Biochemist: The site is an oily patch along a helix, bordered by charged and polar side chains, so a binder has to cover the grease while accommodating the rim. The target is a protein of the polyketide cyclase / dehydrase and lipid transport family from Agrococcus, and the binder is a 65-residue minibinder.

Target: MRIVRGRVHLAVGGPIDPALAWERYARVDRWTWWSRHLDRVDVDGDELRIRPGLTGRVASGPLVARFRVDAVDEAARTWTWTVRVGLLRLRLEHAVLPATQIGTQREGTLARLVLRGPLPVTMAYAPIAAVALQRLVRR

Starting binder: DDEEERKREMIERHFEYFVEALRVVYEVYEENKDEEDVEELRSFVIFAVSFLISLFPSVVRYALR

Structure prediction before any mutation:
Amino acid sequence: MRIVRGRVHLAVGGPIDPALAWERYARVDRWTWWSRHLDRVDVDGDELRIRPGLTGRVASGPLVARFRVDAVDEAARTWTWTVRVGLLRLRLEHAVLPATQIGTQREGTLARLVLRGPLPVTMAYAPIAAVALQRLVRR
Amino acid sequence: DDEEERKREMIERHFEYFVEALRVVYEVYEENKDEEDVEELRSFVIFAVSFLISLFPSVVRYALR
């Protein structure tokens, strides 16, 4: 995990199939499984698969944040969303990559994440995000 | 009763997450404590730990009993 000023870069590898990891991102109803700090996820409308313009709320402990999905590329397995609490904004840029070339792992997934926002926000969230990514890519 | 059991399960889930996130903070600290940018590392630890305490207040109260 790397932390660079104003921007945090995370990369977590695990043994699952990249297509499965992608489904864990893409289906909002699966978020609380790998991101266990989330107590509740509510989308606006009926669609539970991420798409540009999807909005909703997430709740964790006393914190309620609104989100908007900004971009989704199913073929590249990338997506970007923005999360807001009052005046504080955090942009998250996700990618799912095959892990056939990372270290000693022969198969699996590499989950990459870039956190963009004010330094205190990206630093504060980084450990939360890292733990979520560890679950995203495990069996 | 069902409400108390659900509350206990939530606290246990939050506690597990809190511990795992603190381990990440510790690992980042250990990997970088001998580098020249000590102020950035200090800021990271302060912001991350403060946020964890704020996000999981029930866990902190339970742990301090």

Structural biologist: All the structures and outcomes here come from computational predictions of the interface, and none is measured. Each variant is compared with the parent, the best design up to that point.

Biochemist: Does V24P, in the binder's first helix, do anything to binding at all?

Structural biologist: Yes, it is predicted to weaken it greatly. Proline touches the target's Pro127 and Ala130 just as valine does, so the contacts don't explain the loss. Proline lacks a backbone NH and probably disturbs the helix.

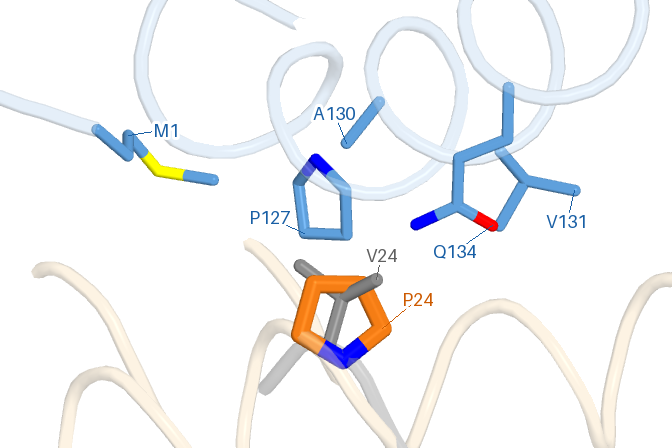
V24P near the target's Pro127 and Ala130, with the old side chain gray, the new one orange and target residues blue. Only one of the repeated predictions is pictured each time, with dashes for its possible hydrogen bonds; the description keeps to bonds found in a majority of the models.

Biochemist: Is the F51R variant, changed in the second helix, going to bind worse?

Structural biologist: Yes, far worse in the prediction. Phe51 lies against the target's Leu63, Ala124, Tyr125 and Ile128, while the arginine variant has no reliable placement. Burying a charge in that greasy patch is likely to be costly.

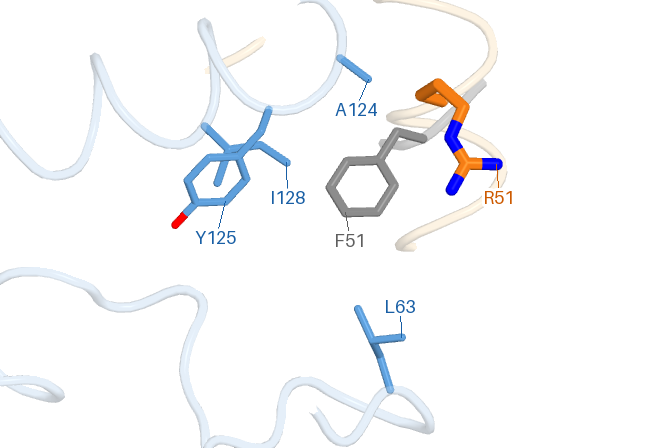
F51R with the target's Leu63, Ala124, Tyr125 and Ile128.

Biochemist: If I order Y17K, should I expect better or worse binding than the parent's?

Structural biologist: Much worse, with no dependable model of the complex. From the first helix, Tyr17 contacts the target's Arg36, His37, Ile128 and Val131, hydrogen bonding to His37 and the backbone of Ile128 and Ala132. Lysine gives up the ring and hydroxyl, and its charge may repel Arg36.

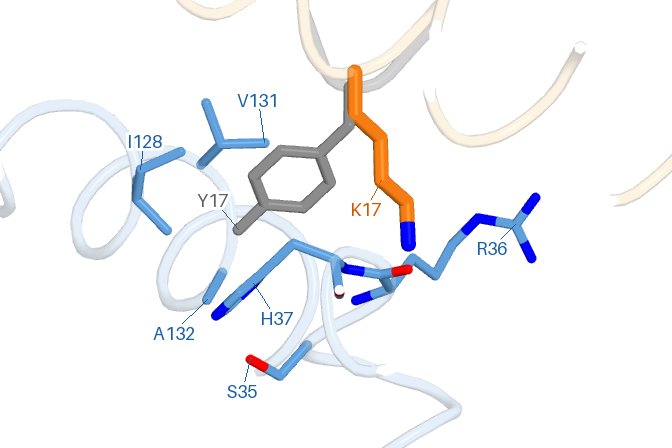
Y17K overlaid on the parent's pose, near the target's Arg36, His37, Ile128 and Val131.

Biochemist: Can you tell me whether F44M improves affinity?

Structural biologist: No, predicted affinity drops sharply. Phe44, in the second helix, rests on the target's Met123 and Pro127, and with methionine the docking becomes uncertain. Both are hydrophobic, so I suspect the broad, rigid ring matters.

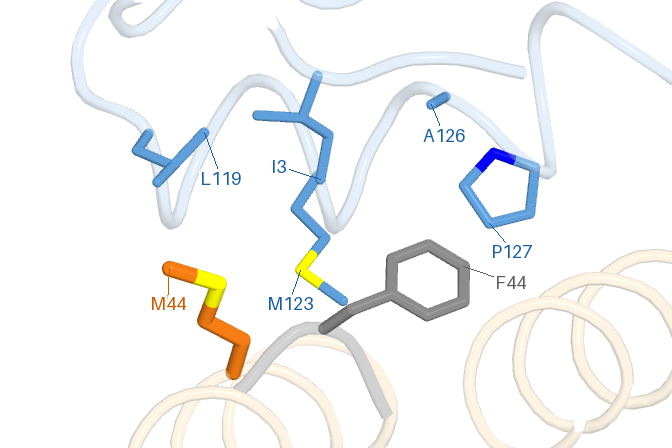
F44M beside the target's Met123 and Pro127.

Biochemist: Imagine a binder differing from the parent only by E20W. How would its affinity compare?

Structural biologist: It is computed to be much lower. Glu20, in the first helix, leans on the target's Val131, and the tryptophan variant finds no convincing pose. The indole may be too bulky here, though the contacts can't establish that.

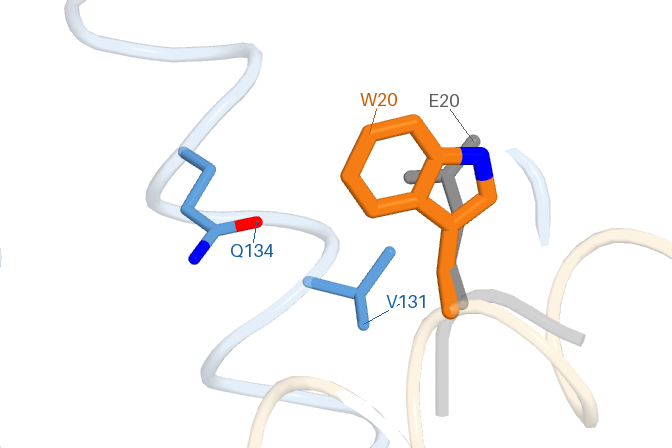
E20W with the target's Val131 and Gln134.

Biochemist: Does R13Q, in the first helix, affect binding?

Structural biologist: Yes, it weakens the modelled binding. Arg13 forms a salt bridge with the target's Asp39 and a hydrogen bond to the backbone of Arg36, despite the like charge. Glutamine keeps that bond and adds one to the Arg36 side chain, but loses the bridge, and the binder's Phe56 leaves the target's His37. The bridge seems worth more than relief from repulsion.

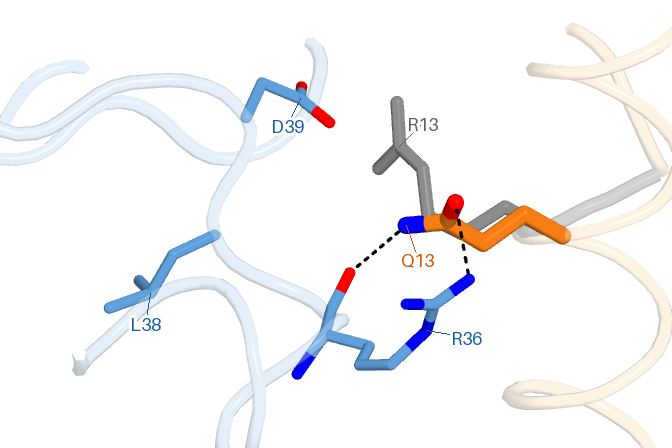
R13Q near the target's Arg36 and Asp39.

Biochemist: Will the Y17F variant bind worse?

Structural biologist: Yes, it is predicted to. Phenylalanine preserves the packing against the target's Arg36, His37, Ile128 and Val131, but the hydrogen bonds go with the hydroxyl. That suggests polar interactions count at this position.

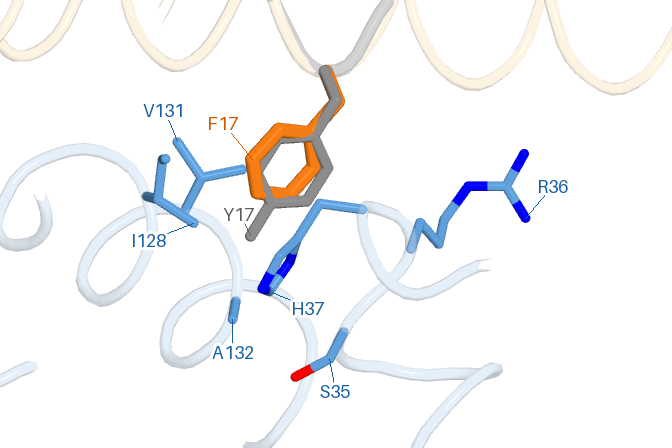
Y17F among the target's Arg36, His37, Ile128 and Val131.

Biochemist: Suppose I order D37R, in the binder's loop. Better or worse than the parent?

Structural biologist: Far worse, by the prediction. The binder's Asp37 has no consistent contact with the target, and the variant can't be placed with confidence, so contacts offer no explanation. Reversing the charge might unsettle the loop or repel the target's Arg5.

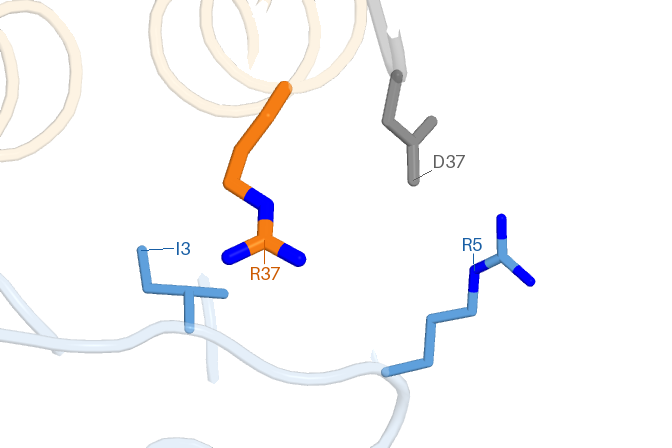
D37R superimposed on the parent's pose, with the target's Ile3 and Arg5.

Biochemist: Does F51I improve affinity?

Structural biologist: No, computed affinity falls steeply. Of the ring's target partners, isoleucine retains only Ala124. The binder's Glu40 and Phe47 also lose the target's Met123, and Ala48 loses Pro127, although Met10 picks up Asp39. A shorter, branched side chain apparently can't fill the space.

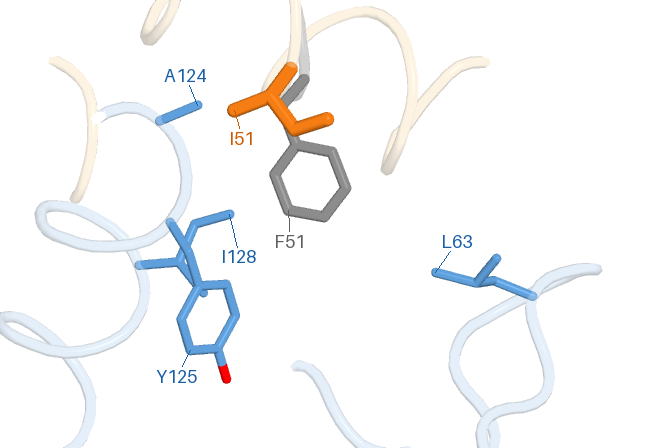
F51I with the target's Leu63, Ala124, Tyr125 and Ile128.

Biochemist: Take the parent with only Y17E changed. How does its affinity compare?

Structural biologist: Predicted affinity is higher, and this becomes the parent. Glutamate gives up tyrosine's hydrogen bonds and most of its packing, and the binder's Phe56 comes off the target's His37. In exchange, it stays against the target's Arg36 and forms salt bridges with Arg36 and Arg135. Charge pairing plausibly outweighs the ring, which also fits the poor result with lysine.

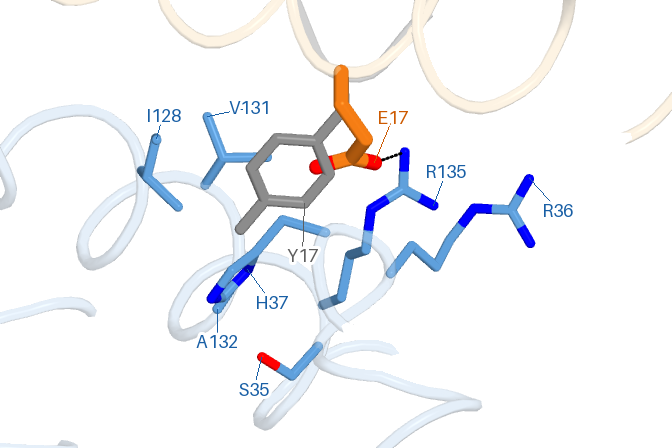
Y17E with the target's Arg36, His37 and Arg135.

Biochemist: Does L55H, in the second helix, make any difference?

Structural biologist: Yes, it greatly weakens predicted binding. Leu55 sits against the target's Ser60 and Leu63, and histidine leaves the complex without a trustworthy arrangement. A polar ring is probably a poor replacement next to Leu63.

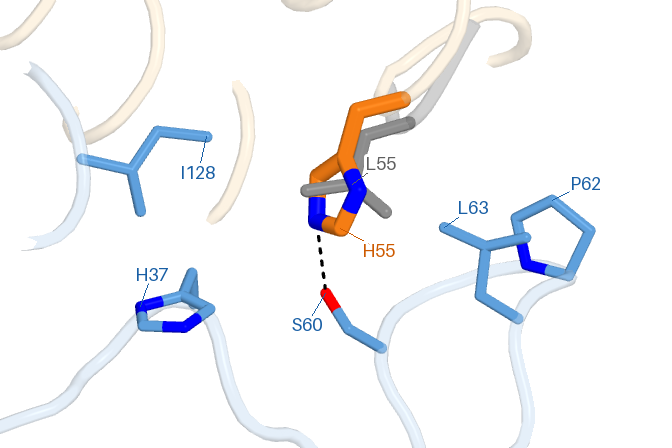
L55H near the target's Ser60 and Leu63.

Biochemist: Is P57Y, further along that helix, going to bind worse?

Structural biologist: No, it is predicted to bind better, so it joins Y17E in the parent. Pro57 touches the target's Pro62, whereas tyrosine has no lasting target contact. Instead the binder's Ser58 meets Pro62, its Tyr62 meets Gly61, and its His14 packs against His37. Meanwhile its Phe47 loses the target's Ala124, and Phe51 loses Leu63 and Tyr125. The benefit looks indirect, perhaps because removing proline lets the helix settle differently.

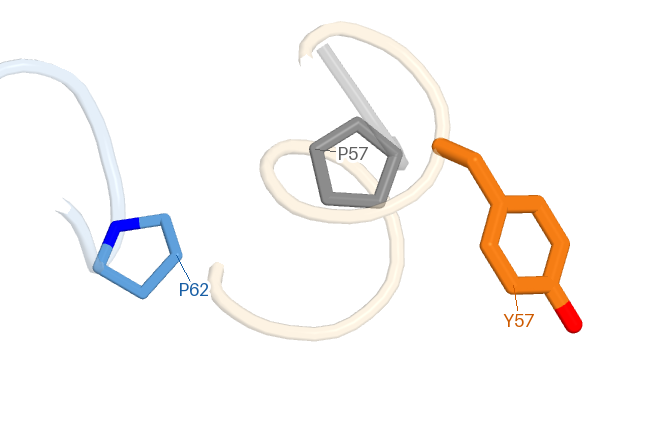
P57Y beside the target's Pro62.

Biochemist: If I order F51W on this parent, is it better or worse?

Structural biologist: Worse; modelled binding drops. Phe51 now contacts the target's Ala124 and Ile128. Tryptophan keeps Ala124 and reaches Leu63, as does the binder's Leu55, but lets go of Ile128. Taken with isoleucine and arginine, this suggests the spot needs a hydrophobic group shaped like phenylalanine.

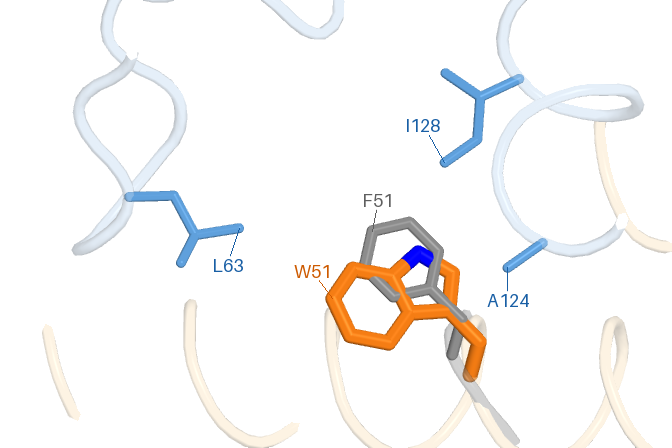
F51W with the target's Leu63, Ala124 and Ile128.

Biochemist: Would H14K, in the first helix, raise affinity?

Structural biologist: No, it lowers it in the prediction. His14 nestles against the target's His37, Asp39 and Ser60, hydrogen bonding to Asp39. Lysine makes a salt bridge to Asp39 and hydrogen bonds to Ser60 and the His37 backbone, but loses the ring's packing. The binder's Arg13 also loses its packing and hydrogen bond with the target's Arg36, and Ser58 leaves Pro62, while Leu55 gains Leu63. The new bridge apparently doesn't repay those losses.

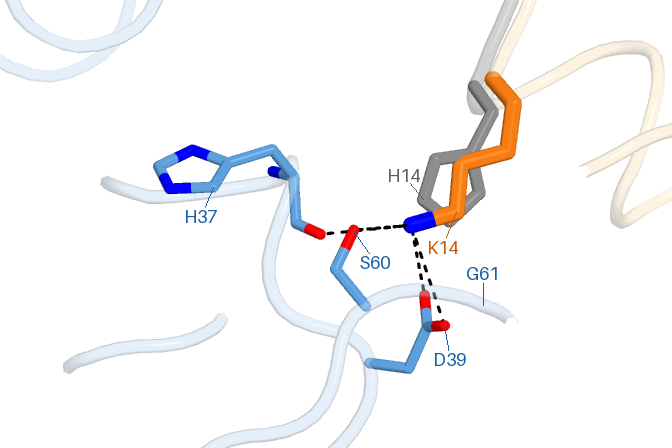
H14K among the target's His37, Asp39 and Ser60.

Biochemist: Picture the parent with just F44L. Where does affinity stand?

Structural biologist: It is expected to be lower. In this parent Phe44 spans the target's Met1, Met123 and Pro127, and leucine reaches only Met123. The binder's Val28, Phe47 and Ala48 also lose the target's Met1, Met123 and Pro127, respectively. As with methionine, an aliphatic chain seems unable to do the ring's job.

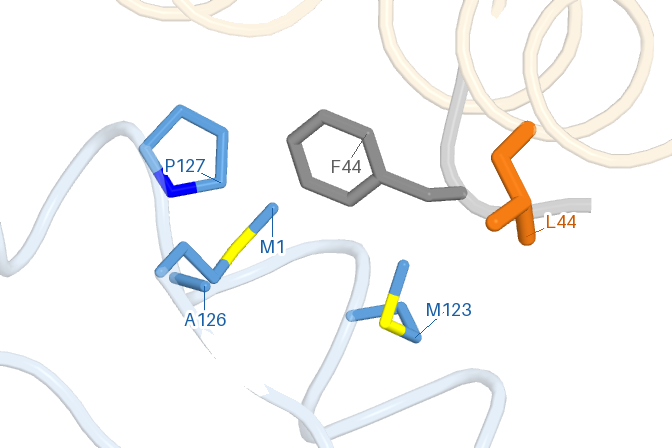
F44L with the target's Met1, Met123 and Pro127.

Biochemist: Does F47Y, in the second helix, do anything to binding?

Structural biologist: Not really; it is about neutral in the prediction, and the parent stays. Tyrosine keeps phenylalanine's contacts with the target's Pro120 and Met123 and adds Ala124. The hydroxyl seems tolerated but makes no hydrogen bond to the target.

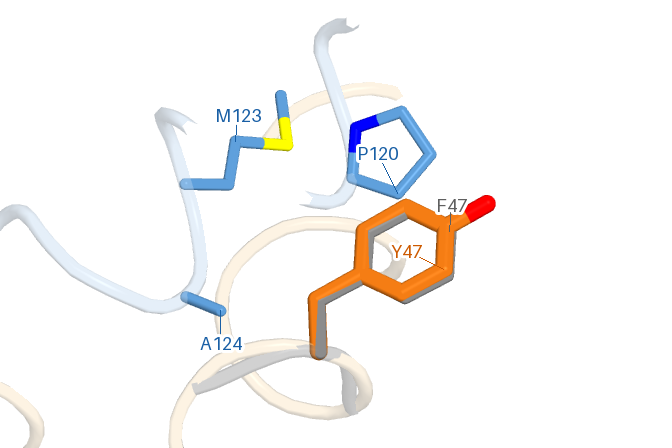
F47Y beside the target's Pro120, Met123 and Ala124.

Biochemist: Which design is best overall?

Structural biologist: The one carrying Y17E and P57Y. It is predicted to bind far better than the starting binder, with a confidently modelled interface.

Final binder: DDEEERKREMIERHFEEFVEALRVVYEVYEENKDEEDVEELRSFVIFAVSFLISLFYSVVRYALR

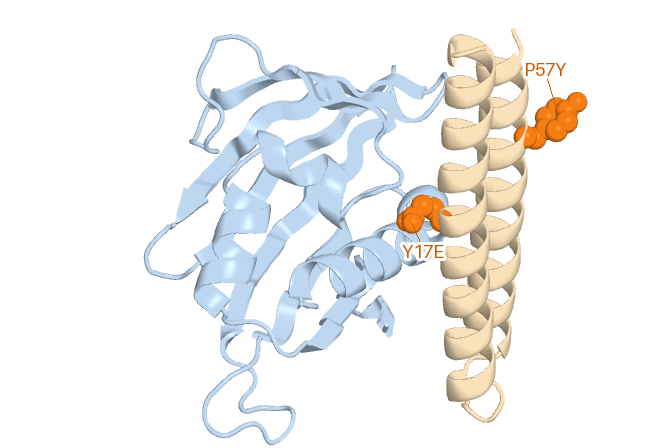
The whole final complex, with the target pale blue, the binder pale orange and the side chains that differ from the start as orange spheres.

Biochemist: So what does this target want from a binder?

Structural biologist: The predictions favor hydrophobic cover for the target's helix from Pro120 to Val131. On the binder, that means phenylalanine at 44, over Met123 and Pro127, and at 51, over Ala124 and Ile128, with either phenylalanine or tyrosine at 47. The binder's Ala21, Val24, Val25, Ala48 and Leu52 complete that face.

At the rim they favor matched polar partners: the binder's Arg13 and His14 for the target's Asp39, and glutamate at 17 for its Arg36. In the final model the binder's Glu16 also pairs with Arg36, while Glu17 no longer shows the bridge to Arg135. At binder position 57, tyrosine is preferred to proline, though it has no steady hold on the target itself.

They argue against proline at binder position 24, positive charge at 17, 37 or 51, tryptophan at 20, histidine at 55, and aliphatic replacements for the rings at 44 and 51. They also caution against trading a well-packed residue for extra contacts, since neither lysine at 14 nor tryptophan at 51 repays what it displaces.